# Editing a minibinder against tail completion protein gp17

The target is tail completion protein gp17 from Pseudomonadota.

Target sequence: MEEDLRALLIADAGVAAAVAARVSWGGRPQGSDLPAILLHLVARPGAHLLDGPSGLVESRVQVDCWGRTYAGAKLAARAAERALDGFGRVGSGVIGGTRFQGIFRIVSRDMSEARIVDGGDVVEQLFATSMDFSIRHQEEP

Starting binder sequence: NKKEKEEQLLKYFENNPDFFEELAEEFLKEVARQLKESGGGEPLEAILEKVSKSWKKSFKEVFKDYSDDVYEKMEEFMKKAVEKRLQ

Every structure and binding outcome here is a computed prediction, and none has been measured in an experiment.

## Helix 3, its following loop and the start of helix 2

Is Val62Ile a help, a hindrance or neither for binding the target?

Prediction: Neither, really. Val62, in the binder's helix 3, rests against target Ala18, Pro35 and Leu75. The larger isoleucine keeps Pro35 and Leu75 but leaves Ala18, and binder Phe59 slips off Leu75. The extra carbon seems to rearrange this nonpolar patch without improving it, so the starting design remains the current lead.

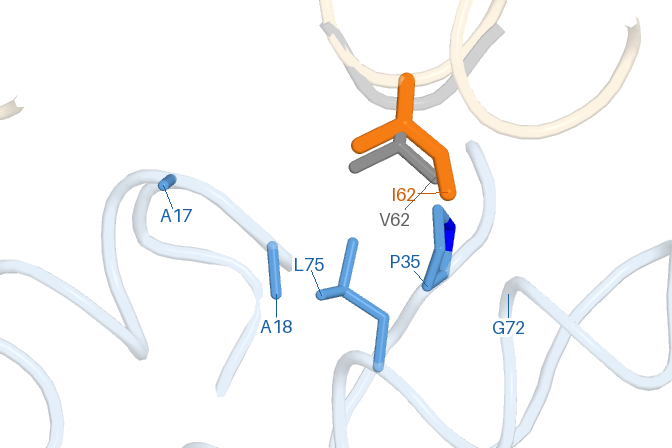
Val62Ile near target Ala18, Pro35 and Leu75, with the old side chain in gray, the new one in orange and target residues in blue. Throughout, dashed lines are the polar contacts of just the one model drawn; the discussion ignores those that don't recur across predictions.

Should Phe19Tyr be considered a gain-of-binding variant?

Prediction: No, it loses binding. Phe19, early in binder helix 2, lies against target Arg78, Ala79 and Arg82 and shares a backbone hydrogen bond with Arg78. With tyrosine, the binder cannot be placed reliably. The added hydroxyl may be hard to accommodate among alanine and the nonpolar stems of the arginines.

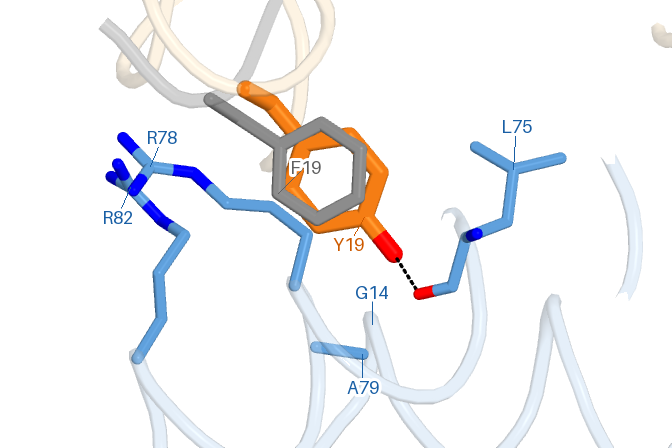
Phe19Tyr with target Leu75, Arg78, Ala79 and Arg82.

Would Phe19Val compromise the binder's hold on the target?

Prediction: Yes, severely. Again no dependable bound arrangement emerges. Valine is nonpolar but short, so it probably cannot cover the surface that the ring spans from target Arg78 to Arg82. Its branching near the backbone also suits a helix less well.

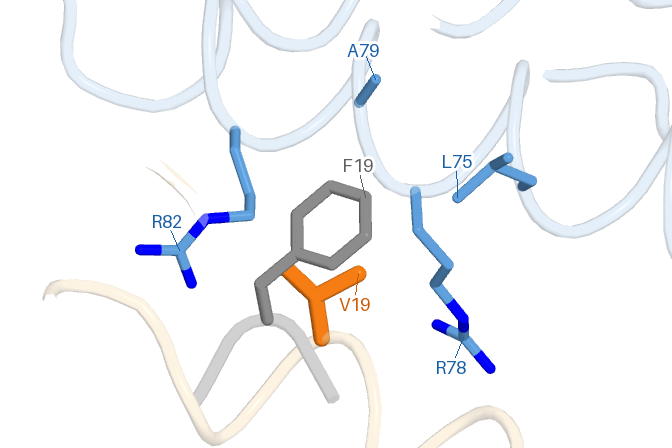
Phe19Val beside target Leu75, Arg78, Ala79 and Arg82.

Does Lys64Pro reduce the binder's affinity?

Prediction: Yes, it reduces it. Lys64, in the loop after binder helix 3, forms a salt bridge with target Asp33, whereas proline makes no lasting contact. Helix 3 gains packing against target Ala18, Ala71 and Gly72, but binder Leu9, Tyr12 and Trp55 lose their contacts with target Ala17, Ala13 and Tyr70, respectively. Both the missing charge and proline's rigid backbone could contribute. Lysine stays.

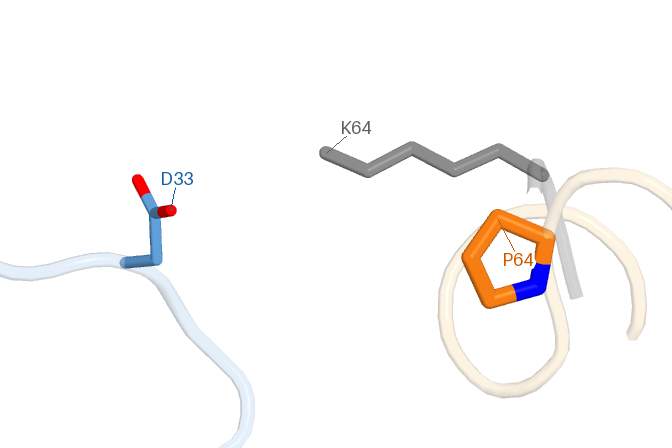
Lys64Pro and target Asp33.

## Along helix 2

Is Arg33Met affinity-enhancing, affinity-reducing or affinity-neutral?

Prediction: Affinity-enhancing. Neither arginine nor methionine at this position in binder helix 2 touches the target consistently, so contacts do not explain the gain. An indirect effect on the binder's helix or overall charge is possible. Met33 is carried forward in the current lead.

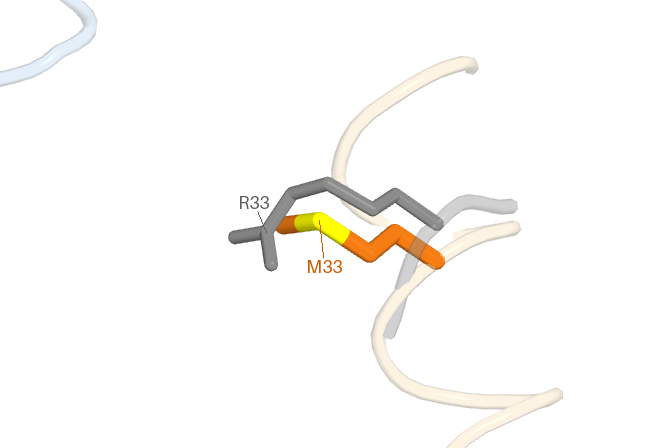
Arg33Met, with no target residue close enough to be drawn.

In which direction does binding move with Glu26Phe?

Prediction: It stays about flat. Binder Glu26 hydrogen-bonds to target Tyr70 and both packs against and forms a salt bridge with Lys74. Phenylalanine retains only the Lys74 packing. The polar links may be worth little here, perhaps because water competes for them. The current lead keeps glutamate.

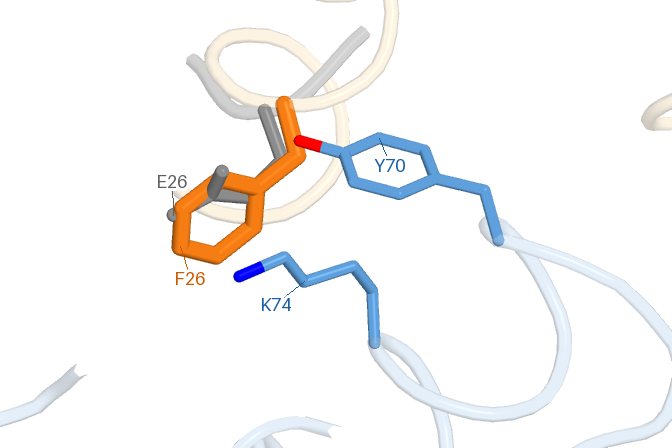
Glu26Phe next to target Tyr70 and Lys74.

What is the verdict on Glu22His: help, hindrance or neither?

Prediction: Neither. Binder Glu22 leans on target Arg78 and forms a salt bridge with it, but also sits near the like-charged Glu81. Histidine keeps the packing and gives up both the attraction and the repulsion, which may roughly cancel. Binder Asp18 also loses its backbone hydrogen bond with Arg78. The edit is not kept.

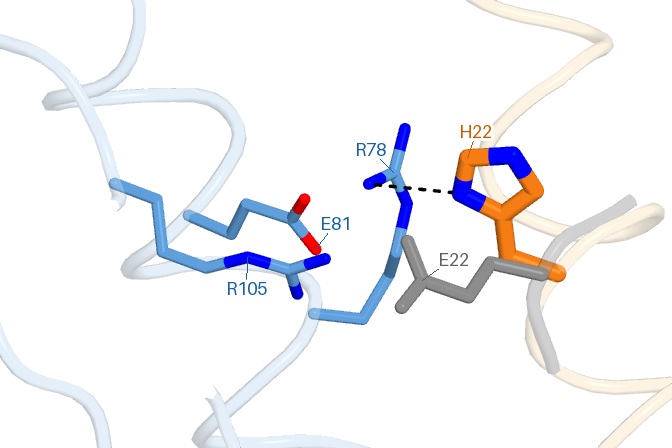
Glu22His among target Arg78, Glu81 and Arg105.

Does Glu22Asp count as a gain-of-binding variant?

Prediction: No, binding is essentially unchanged. The shorter acid still packs on target Arg78, but neither pairs with its charge nor lies close to Glu81. Binder Glu26 takes over the salt bridge, while Asp18 again loses its backbone hydrogen bond. Arg78 seems able to change partners at little cost, and Glu22 stays.

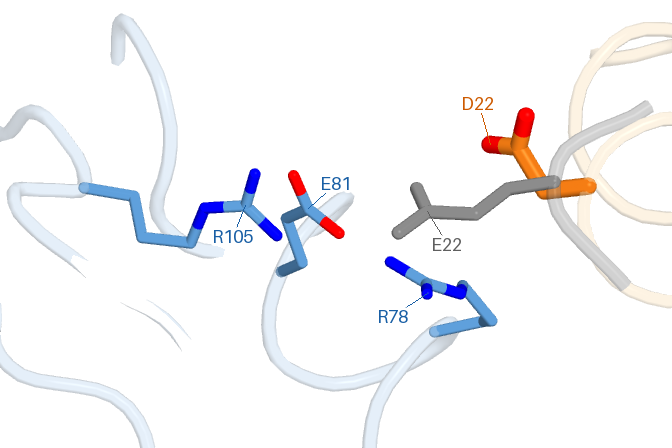
Glu22Asp with target Arg78, Glu81 and Arg105.

Is Glu26Gly likely to weaken the hold on the target?

Prediction: Unlikely; the hold probably stays the same. Glycine only grazes target Tyr70 and gives up the links to Lys74. Elsewhere, binder Lys29 gains a salt bridge with target Asp110, and Phe19 loses its packing on Arg82. The new bridge may compensate, but together with the phenylalanine result, this suggests that Glu26 is dispensable. The current lead is unchanged.

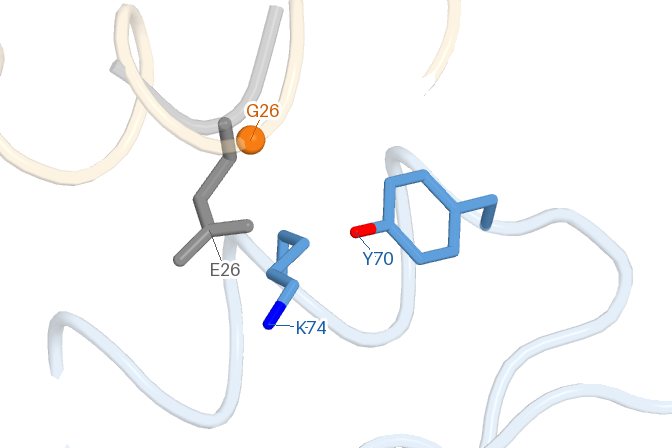
Glu26Gly near target Tyr70 and Lys74.

Does Phe19Tyr reduce affinity when the binder carries Met33?

Prediction: Yes, it reduces it. This time there is a bound structure to inspect. In the current lead, Phe19 packs on target Leu75, Arg78, Ala79 and Arg82. Tyrosine hydrogen-bonds to the backbone of Leu75 but packs only on Arg78 and Ala79, and the backbone hydrogen bond with Arg78 disappears. Binder Ser58 also stops packing on target Thr69. The new polar link apparently does not repay these losses.

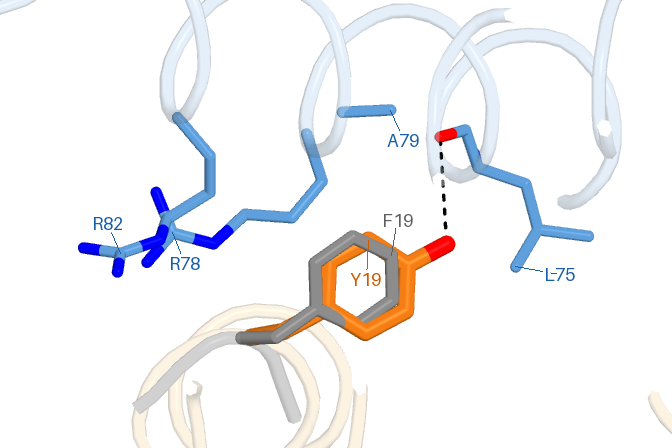
Phe19Tyr against target Leu75, Arg78, Ala79 and Arg82.

Which category fits Glu26Asp: affinity-enhancing, affinity-reducing or affinity-neutral?

Prediction: Affinity-enhancing. Aspartate still packs on target Lys74, but trades the Tyr70 hydrogen bond and Lys74 salt bridge for a salt bridge with Arg78. Binder Asp18 loses its backbone hydrogen bond with Arg78.

A shorter, less flexible acid may hold that arginine at less cost, an option that phenylalanine and glycine lack. The pairing alone is probably not the whole explanation, since Glu26 also reaches Arg78 in the Glu22Asp step without a predicted gain. Asp26 joins Met33 in the current lead.

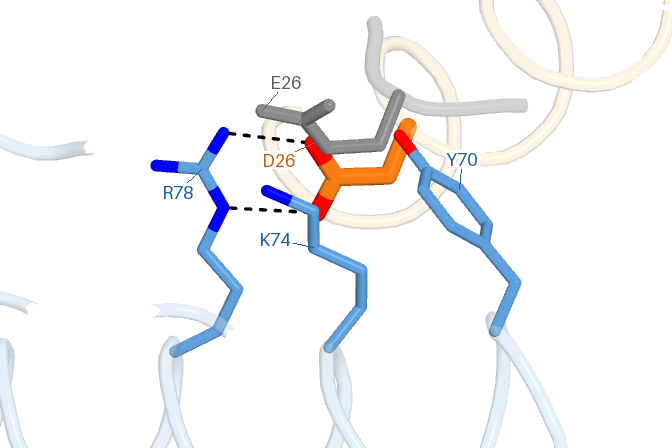
Glu26Asp with target Tyr70, Lys74 and Arg78.

## Helices 2 and 3 around target Tyr70 and Leu75

Which way does binding go with Trp55Phe?

Prediction: Sharply downward. Trp55, in binder helix 3, covers target Tyr70 and Ala71. With phenylalanine, the position of the binder becomes uncertain, so no new contacts can be trusted. An aromatic ring alone appears insufficient, and tryptophan's broader surface may be what this spot needs.

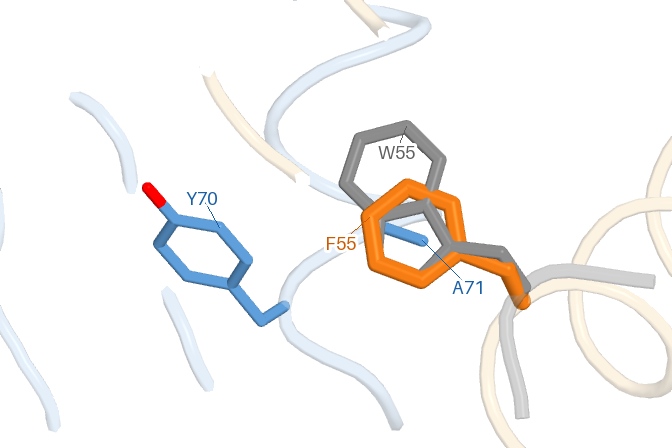
Trp55Phe beside target Tyr70 and Ala71.

Does Glu30Val help binding, hinder it or do neither?

Prediction: Neither, really. Glu30, in binder helix 2, packs against target Tyr70, and valine does the same. The contact seems to rely on the carbon portion of the side chain, with little role for the charge. The current lead retains Glu30.

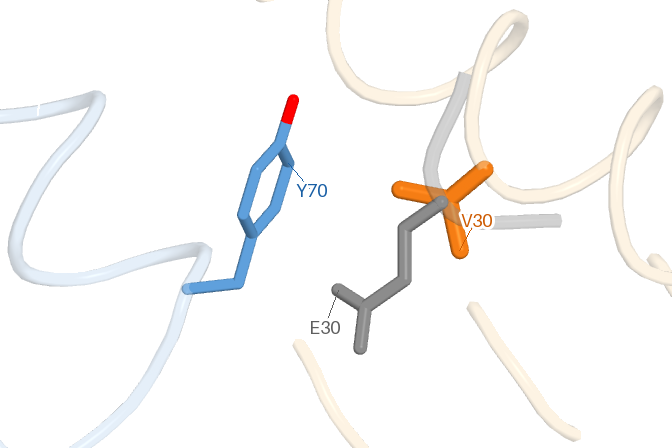
Glu30Val and target Tyr70.

Should Phe59Ile be classed as gaining binding?

Prediction: No, it is about neutral. Phe59, in binder helix 3, rests on target Leu75, which isoleucine only brushes. Binder Phe19 also loses its packing on Leu75, and Ser58 its packing on Thr69, while Asp18 gains a salt bridge with target Arg82. That bridge may offset the looser fit, or this ring may simply matter less than those at 19 and 55. Phe59 stays.

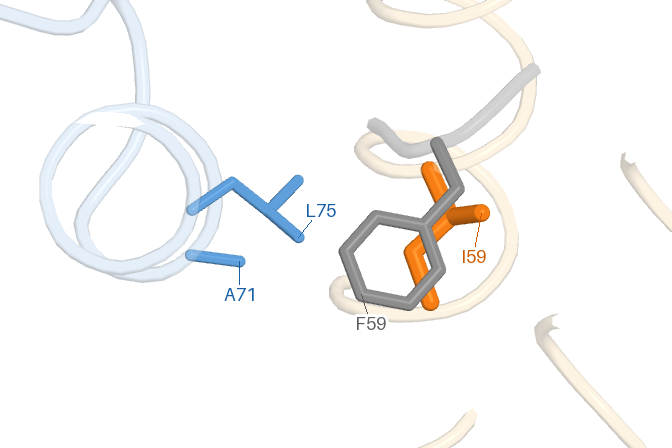
Phe59Ile near target Ala71 and Leu75.

Would Phe19Glu loosen the binder's hold?

Prediction: Yes, greatly. An acid might look well matched to target Arg78 and Arg82, yet glutamate makes only a glancing contact with Arg78, and the ring's packing is gone. Binder Asn16 loses its hydrogen bond to Arg82, and Leu23 comes away from Lys74. With tyrosine and valine also faring poorly, this site appears to want a large, wholly nonpolar side chain despite the surrounding charges.

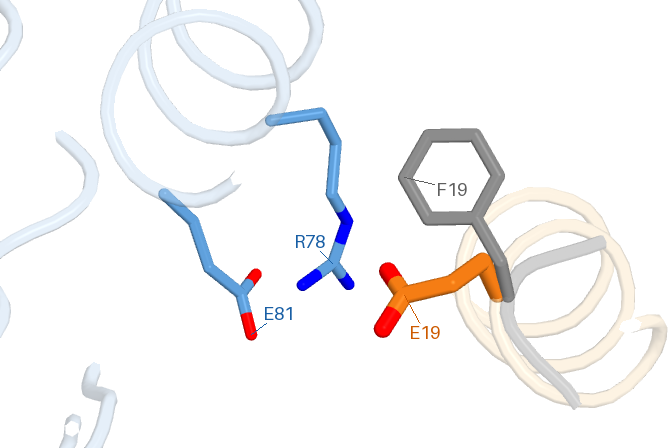
Phe19Glu with target Arg78 and Glu81, the old binder laid onto the new pose.

Does Trp55Met lower affinity for the target?

Prediction: Yes, by a large margin. Tryptophan's packing on target Tyr70 and Ala71 gives way to a complex that cannot be modelled with confidence. Methionine is nonpolar and flexible but, like phenylalanine, probably offers too little flat surface. Trp55 stays.

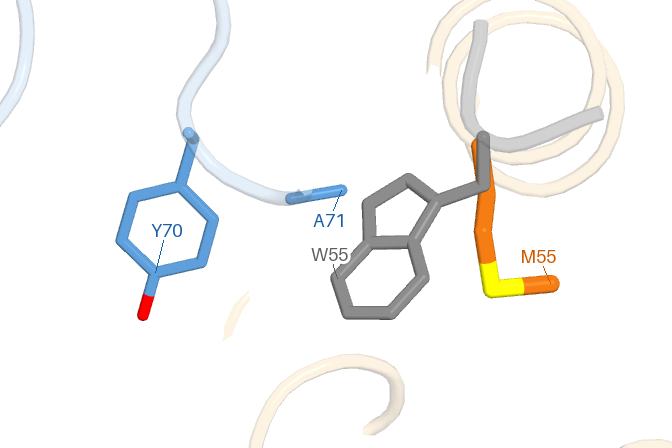
Trp55Met next to target Tyr70 and Ala71.

## The interface as a whole

The best design overall carries Glu26Asp and Arg33Met. It is predicted to bind far better than the starting design, and its interface is modelled with confidence.

Final binder sequence: NKKEKEEQLLKYFENNPDFFEELAEDFLKEVAMQLKESGGGEPLEAILEKVSKSWKKSFKEVFKDYSDDVYEKMEEFMKKAVEKRLQ

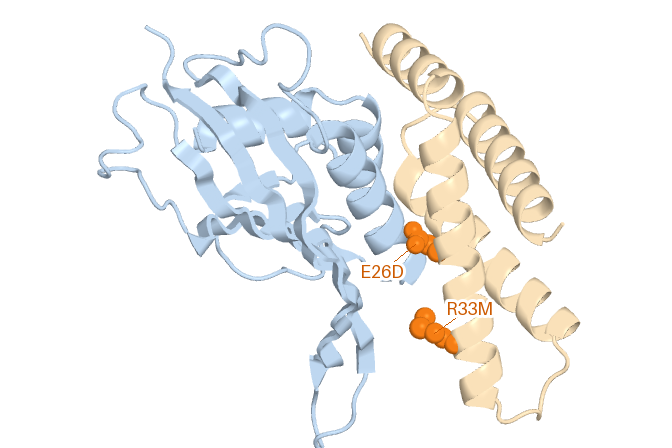
The final complex, with the target in pale blue, the binder in pale orange and the side chains that differ from the start as orange spheres.

The predictions favor a binder that covers the target's helical face from Tyr70 to Arg82 with large nonpolar side chains. Among the positions tested, binder Phe19, over target Leu75, Arg78, Ala79 and Arg82, and Trp55, over Tyr70 and Ala71, appear to carry the interface. Binder Leu23, Phe59, Val62 and Phe63 surround target Leu75, while Leu9, Tyr12 and Tyr66 extend the packing toward Ala13, Gly14 and Ala17. Binder Asn16 and Ser58 add hydrogen bonds to target Arg82 and Thr69. Of these supporting positions, only 59 and 62 are varied, and both tolerate isoleucine.

The predictions also favor a short acid at binder position 26, within reach of target Arg78, and methionine over arginine at 33, for reasons the contacts leave open. Positions 22 and 30 accept the alternatives tried. The changes they disfavor are shrinking Trp55, making Phe19 smaller or more polar, and replacing Lys64, the partner of target Asp33, with proline.